# Side-chain substitutions in a nanobody against chorismate mutase

This site on chorismate mutase from Negativicutes mixes leucine, isoleucine and methionine with charged side chains across helices, strands and loops. A binder must cover nonpolar surface while compensating any polar groups that it removes from water. All structures and binding outcomes here come from prediction rather than experiment.

Target sequence: MRGIRGAITVEKDTKDEIFQAVKLMVMGMCRTNKIDPSDIGAAIFSATPDLKSAFPAAGARFLKGFDAVPLFDTLEPEIENSLPRCIRALLLVDTDKPQSEIRHIYLGGAISLRPDLQVEE

Starting nanobody: DVQLVESGGGLVQAGGSLRLSCAASGFTSGDYIMYWGRQAPGKGREWVSGIVGDGDVTAYASSVKGRFTISRDNAKNTLYLQMNNLKPEDTALYYCARVDADYGARTYWGQGTQVTVSS

Structure prediction before any mutation:
Amino acid sequence: MRGIRGAITVEKDTKDEIFQAVKLMVMGMCRTNKIDPSDIGAAIFSATPDLKSAFPAAGARFLKGFDAVPLFDTLEPEIENSLPRCIRALLLVDTDKPQSEIRHIYLGGAISLRPDLQVEE
Amino acid sequence: DVQLVESGGGLVQAGGSLRLSCAASGFTSGDYIMYWGRQAPGKGREWVSGIVGDGDVTAYASSVKGRFTISRDNAKNTLYLQMNNLKPEDTALYYCARVDADYGARTYWGQGTQVTVSS
């Protein structure tokens, strides 16, 4: 069993933005690591307290193959100066890859909030 | 090496359409989440749209949802942005990006293609 982490931010606290962010993040985590949803033992989500419009796990229910995946929502700790409107996920997966080959996903919500901090050559 | 080359920009009247292309080389684009972003004059960068490797999950900024469509052709290693019902506020330098994994990974951006929407 290996762990895959992901994070994404949203512009507004709306159901539509939360759901599309979760779908992009979760399927990005699967596709980047070549994980079939049937090999996911659990999907654990957190959201910062400023996101109140929907459960992140409900967004993952729209994904093909996620019918049997156990989904669980948590509350992100409220920490001074932390990233707002942030959804995080941890996937527990069965794979032959060592943990050092797992690619964690940090998505462009952070880029859209602070694109000057993410500029690379 | 990794390169991203955008094309398809230009001058268009409000209400018009453009299709941007992003040619990827040096990697298999189907293995990555890809983005379109834009930067308007005098403003910071704005995320526009994202797509997962097989193209079956997409996401859009609220300002473009319903008007723009992201797609990819993995056989051509190319990303697209179809922009319909363009508005003057869509005027920007548009760039594509590859999202890398963490642990020292970097986001790779192209040079961009200019889109100018006249009223």
């Amino acid at each position: 069993m290996r762990g895959i982490r992901g994070a994404i931010t949203v512009e507004k606290d709306t159901k539509d933005e939360i759901f599309q962010a979760v779908k992009l993040m979760v399927m990005g985590m699967c596709r980047t690591n070549k994980i079939d949803p049937s090999d996911i033992g659990a999907a654990i989500f957190s959201a910062t307290p400023d996101l109140k419009s929907a459960f992140p796990a409900a967004g993952a229910r729209f994904l093909k193959g996620f019918d049997a995946v156990p989904l669980f929502d948590t509350l992100e700790p409220e920490i001074e100066n932390s990233l707002p409107r942030c959804i995080r996920a941890l996937l527990l997966v069965d794979t032959d890859k060592p943990q050092s080959e797992i690619r964690h996903i940090y998505l462009g919500g952070a880029i859209s909030l602070r694109p000057d901090l993410q500029v690379e050559e | 090496d990794v390169q991203l080359v955008e094309s398809g920009g230009g001058l268009v009247q409000a209400g018009g359409s453009l299709r941007l292309s992003c040619a990827a080389s040096g990697f298999t684009s189907g293995d990555y989440i890809m983005y379109w972003g834009r930067q308007a004059p005098g403003k910071g960068r704005e995320w526009v749209s994202g797509i997962v490797g097989d193209g079956d999950v997409t996401a859009y900024a609220s300002s473009v949802k319903g008007r723009f469509t992201i797609s990819r052709d993995n056989a051509k290693n190319t990303l697209y942005l179809q922009m319909n019902n363009l508005k003057p506020e869509d005027t920007a330098l548009y760039y594509c990006a590859r999202v890398d994994a963490d642990y020292g990974a970097r986001t790779y951006w192209g040079q961009g293609t200019q889109v100018t929407v006249s009223s």

Residues are numbered sequentially along each chain, without an antibody numbering scheme. Every substitution is in the binder, and the starting design serves as the running best until a candidate replaces it.

## CDR1 and CDR3 along the target's strand and loops

When Y32H and Y35E are introduced into CDR1, predicted binding holds steady. Binder Y35 rests against target L107 and I111 and hydrogen-bonds to the G108 backbone, whereas E35 only grazes L107. Binder position 32 trades a marginal contact with target R103 for one with T32. The contacts do not explain this tolerance, and neither substitution is kept.

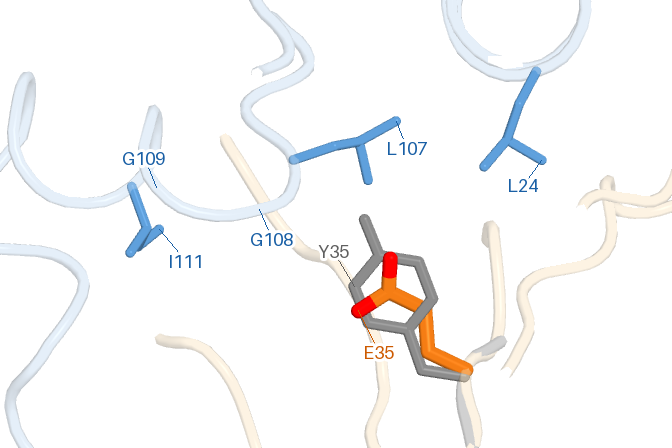
Y35E near target L107, G108 and I111, with the old side chain gray, the new one orange and target residues blue. In every panel, a dashed line is a polar contact in that particular model; a bond that most other predictions lack is treated as absent in the text.

For the variant with I33R in CDR1 and R106H in CDR3, computed affinity declines sharply. Binder I33 lies against target G28, I105 and L107, and binder R106 forms a salt bridge with target E120. The candidate cannot be placed reliably. Burying a charge in a nonpolar patch is a plausible cause, although the two effects are not separated.

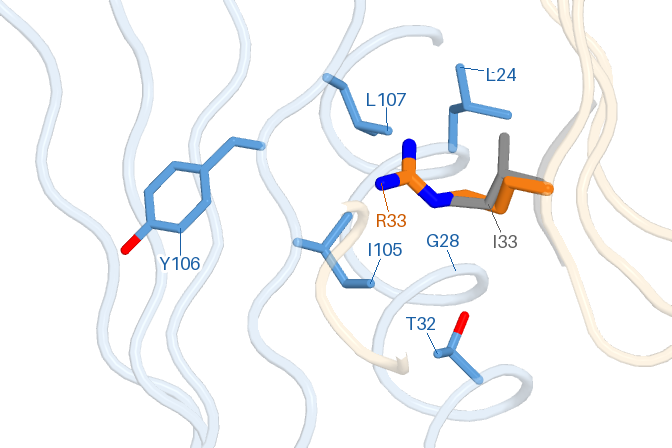
I33R laid onto the earlier design's pose, near target G28, I105 and L107.

The CDR3 pair A101V and R106L appears neutral for predicted binding. Valine extends alanine's contact with target R103 to H104 and I105, while leucine gives up the target E120 salt bridge and only brushes L117 and V119. Binder D102 exchanges its backbone hydrogen bond to target H104 for a salt bridge with R103. Gains and losses may cancel, and the running best is unchanged.

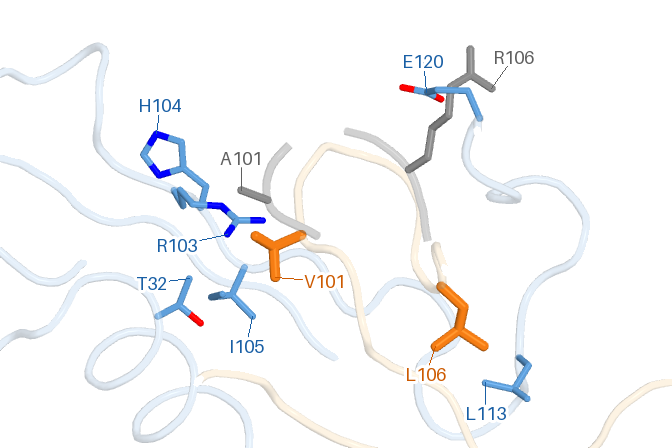
A101V and R106L with target R103, H104, I105 and E120.

## CDR2 at the helix, with CDR3

Relative to the running best, V52L with D102N is predicted to bind worse. In CDR2, V52 contacts target L24 and M27, whereas the longer leucine meets M27 and R31. Binder N102 leans on target R103 without aspartate's backbone bond to H104. The pose shifts, breaking the salt bridge from binder D31 to target K34 and the hydrogen bond from binder S62 to target E11.

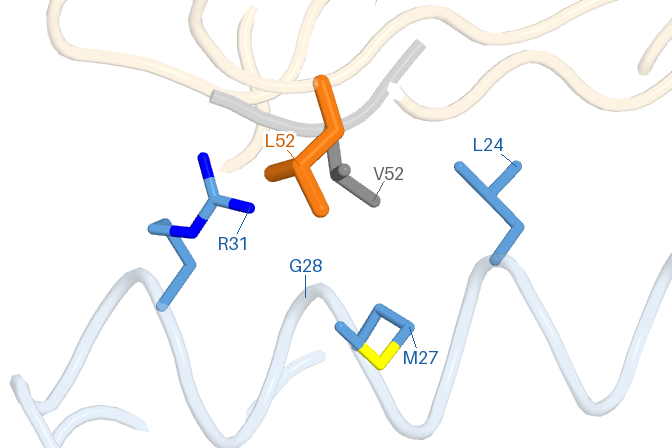
V52L beside target L24, M27, G28 and R31.

V52L with D102T also impairs modelled binding. Leucine again moves from target L24 toward R31, and threonine only skims target R103 and H104. Binder D31, Y60 and S62 lose their bonds to target K34, Q20 and E11, respectively; new hydrogen bonds to target K23 and E17 apparently do not compensate. Both leucine candidates also alter binder D102, so either position could be responsible.

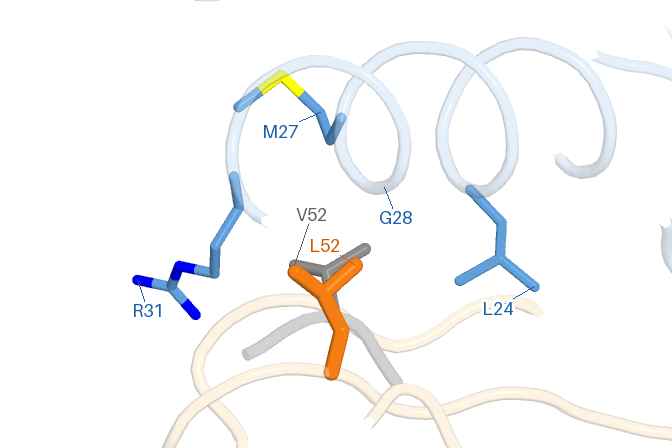
V52L in the candidate carrying D102T, with target L24, M27 and R31.

## The nonpolar patch and its borders

When I33V and Y35P enter CDR1, predicted binding declines, and no dependable pose emerges. Both original side chains touch target L107. Valine offers less nonpolar surface, while proline removes the aromatic ring and a backbone hydrogen-bond donor, so poorer packing or a distorted binder strand could contribute.

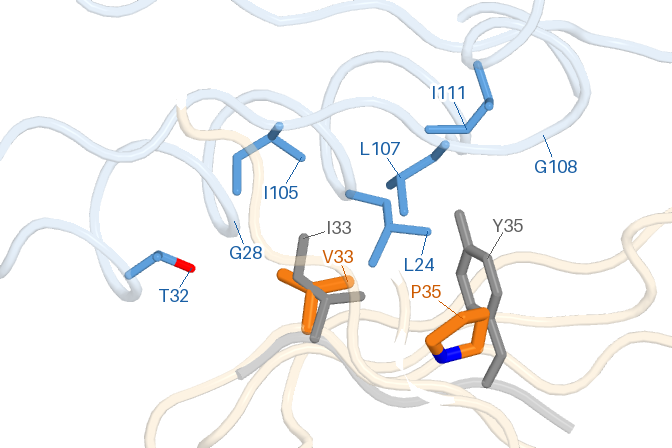
I33V and Y35P near target G28, I105, L107 and I111.

For the I33T and V99I variant, expected affinity falls steeply, leaving the binding geometry uncertain. Binder V99, in CDR3, shares target L107 with binder I33. Threonine brings a hydroxyl to this nonpolar contact and isoleucine adds bulk, either of which might disturb it.

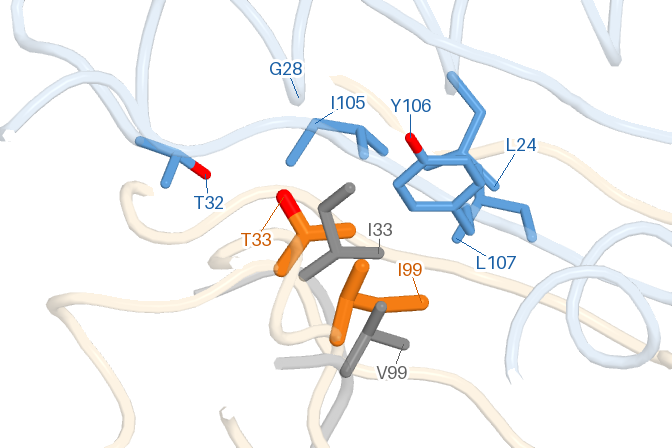
I33T and V99I near target G28, I105 and L107.

Taken alone, V99I is a loss for predicted binding, again without a reliable pose. The space beside target L107 seems to suit valine better than a side chain one carbon larger. The preceding candidate's greater loss suggests that I33T carries its own cost.

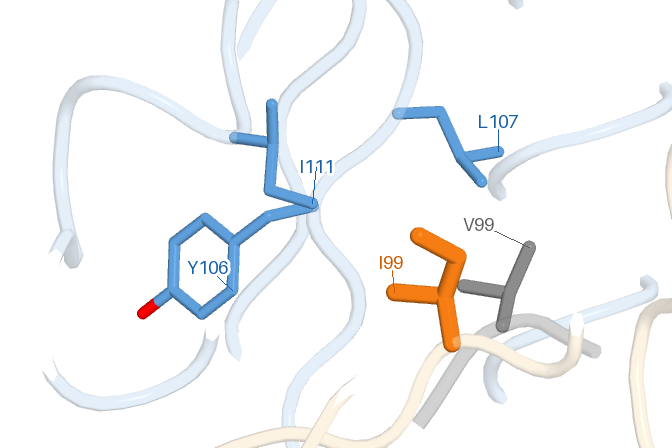
V99I beside target Y106, L107 and I111.

Relative to the running best, D31Q in CDR1 is expected to bind far worse. Neutral glutamine cannot reproduce aspartate's salt bridge with target K34, and the complex is no longer modelled with confidence. That charge pair may help hold the loop in position.

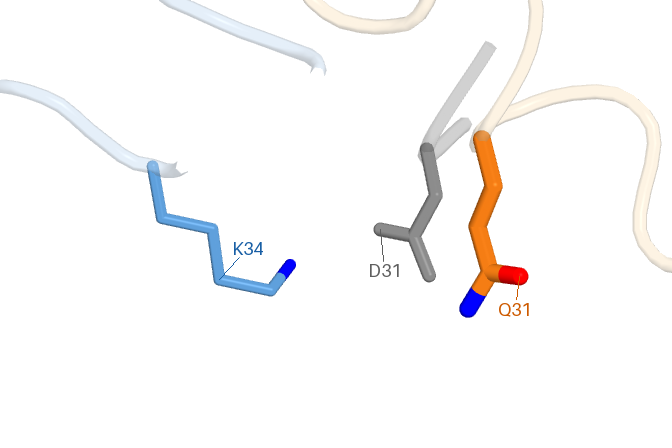
D31Q beside target K34.

A59P in CDR2 severely impairs computed binding. Alanine fits against Q20 and L24 on the target helix, and neighbouring binder Y60 bonds to Q20 through its backbone. Proline may distort this stretch, although no trustworthy pose is available to confirm it.

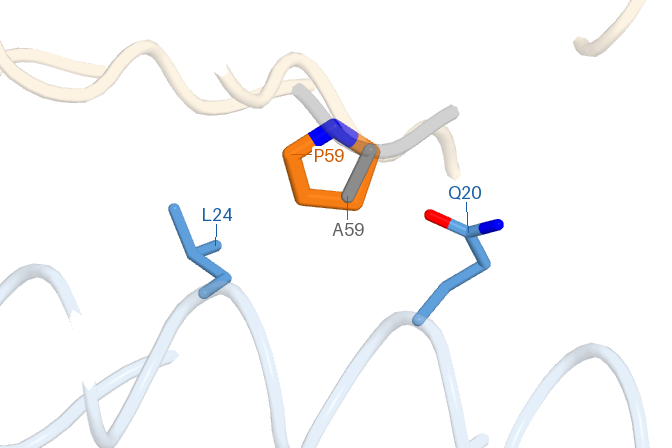
A59P beside target Q20 and L24.

When I33V and A101Q are introduced, predicted binding declines. Binder V33 retains target G28 and L107 but no longer reaches I105. Binder Q101 spreads from target R103 to H104 and I105, taking over the H104 backbone bond from binder D102, while the binder Y60 bond to target Q20 disappears. Reduced packing at position 33 would fit both valine candidates, though neither isolates it. The starting design remains the running best.

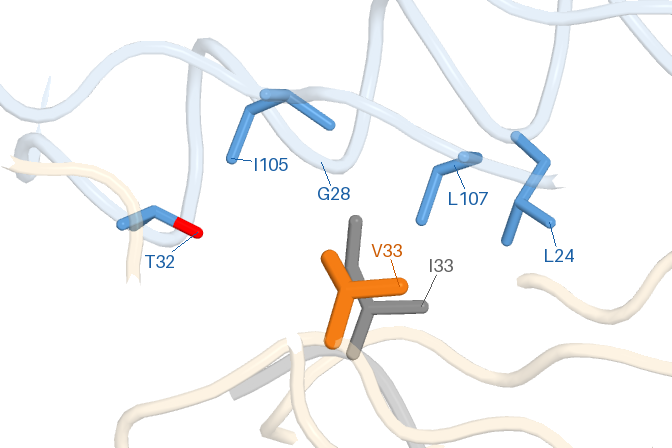
I33V near target G28, I105 and L107.

## The CDR loops and the charged rim

For the variant with G30D in CDR1 and Y103R in CDR3, computed affinity improves. Neither new side chain holds a persistent target contact, and tyrosine's hydrogen bond to target R5 is lost. The benefit may be indirect: binder D100 gains a salt bridge with target R103, binder D31 a backbone hydrogen bond to target T32, and binder I33 a contact with target L24. Both substitutions are carried forward.

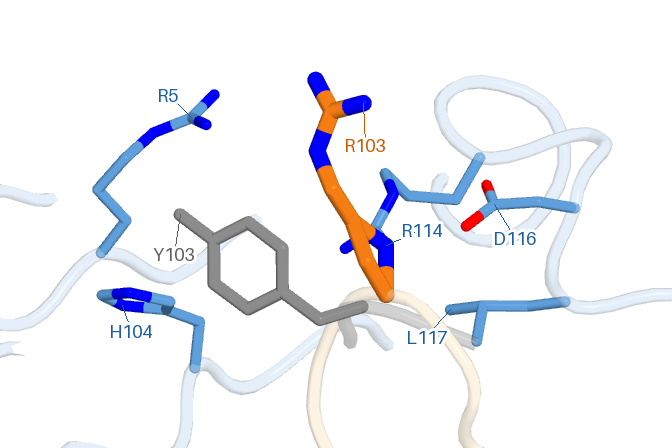
Y103R with target R5, H104 and D116.

I33W with T107W amounts to a large loss for predicted binding, and the candidate has no well-defined pose. In the running best, I33 nestles among target L24, G28 and L107, while binder T107 in CDR3 has no stable partner. Tryptophan is plausibly too bulky at position 33, but T107W may also contribute.

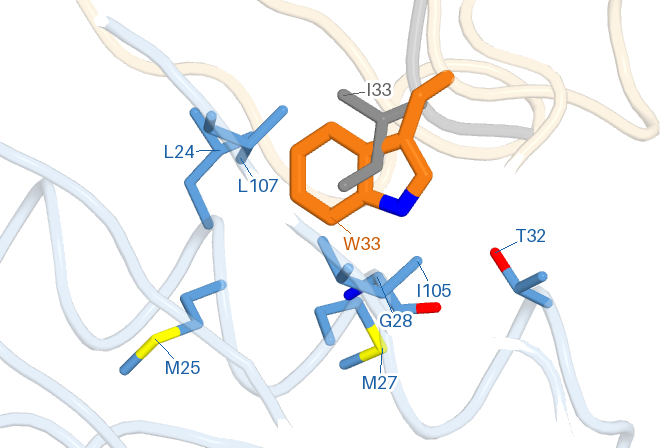
I33W among target L24, G28, I105 and L107.

Relative to the running best, V52D with D102I is predicted to bind far worse. Binder V52 contacts target L24, M27 and R31, and binder D102 bonds to the target H104 backbone; their replacements cannot be located reliably. A short aspartate might hold its charge against nonpolar surface, or isoleucine might disrupt CDR3. Neither is kept.

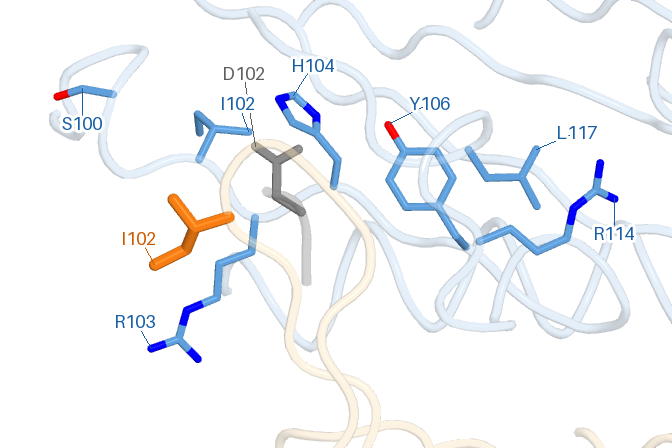
D102I near target R103, H104 and Y106.

Y32D in CDR1 with D56E in CDR2 improves modelled binding. Binder D56 has no lasting contact in the running best, whereas the longer glutamate touches target M27 and forms a salt bridge with R31. Binder position 32 loses a hydrogen bond to target R103. The pose shifts, adding packing on target R31, I105 and L107 while drawing binder I33 and V52 off target L24. Glutamate's reach may help, but the pair shares the credit and enters the running best together.

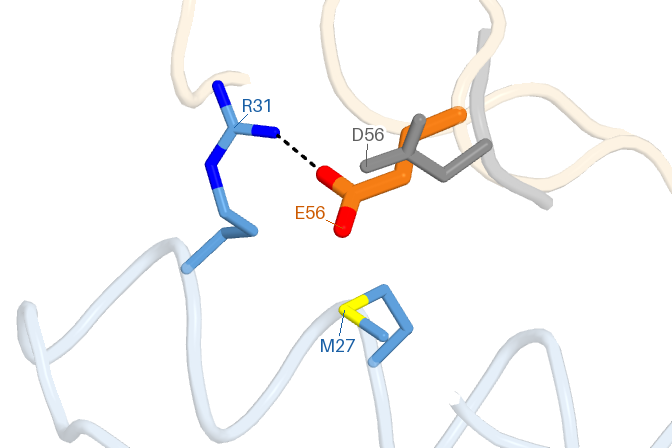
D56E beside target M27 and R31.

When V52E is introduced, predicted binding improves, and the substitution is retained. Valine contacts target M27, G28 and R31; glutamate lies along L24 and M27 and forms a salt bridge with R31, as binder D54 now does too. Framework W47 moves from target I8 and T9 to E11. Glutamate's methylenes probably preserve packing while carrying its charge out to the arginine, a combination that leucine lacks and aspartate may be too short to achieve.

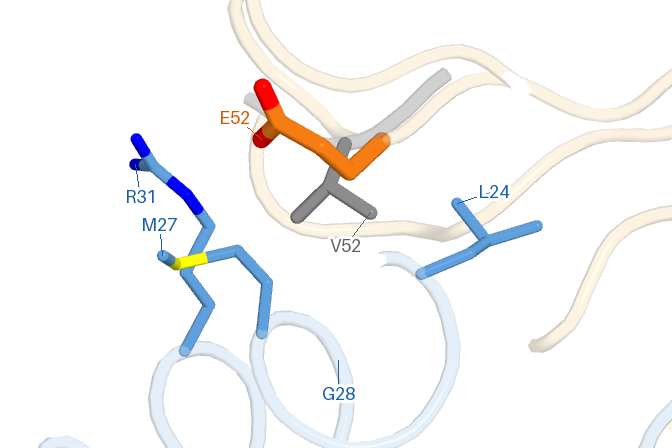
V52E beside target L24, M27 and R31.

## The whole interface

The best design overall carries G30D, Y32D, V52E, D56E and Y103R. It is predicted to bind far better than the start, with a confidently modelled interface.

Final sequence: DVQLVESGGGLVQAGGSLRLSCAASGFTSDDDIMYWGRQAPGKGREWVSGIEGDGEVTAYASSVKGRFTISRDNAKNTLYLQMNNLKPEDTALYYCARVDADRGARTYWGQGTQVTVSS

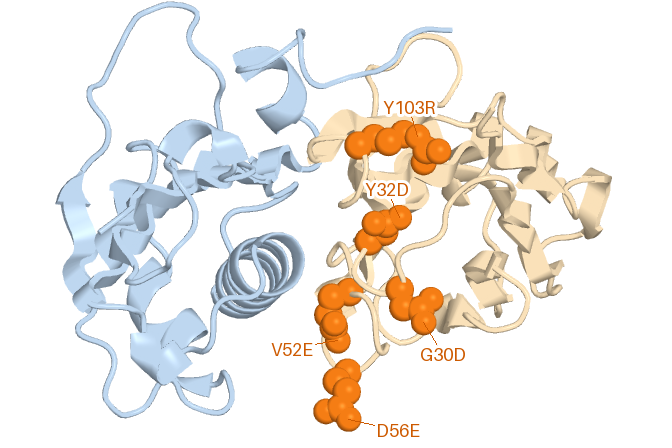
The final complex, with the target pale blue, the binder pale orange and side chains that differ from the start as orange spheres.

The predictions favor a closely fitted nonpolar centre bordered by acidic side chains. Binder I33 covers target L24, G28 and L107, and small A59 sits against the helix. Binder D31 pairs with target K34, while binder E52 and D54 engage target R31. Binder E56 arrives in a favorable pair, though its salt bridge is not evident in the final model. At the periphery, framework residues meet target E11, D16, E17 and Q20, and binder T107 makes backbone bonds with target L117 and V119.

The predictions disfavor neutralizing binder D31, placing proline at 59 or enlarging V99. Every candidate that replaces binder I33 or D102 also fares worse, although each carries a second substitution. Binder Y35, A101 and R106 tolerate some changes, so a visible contact is not necessarily one that predicted binding depends on.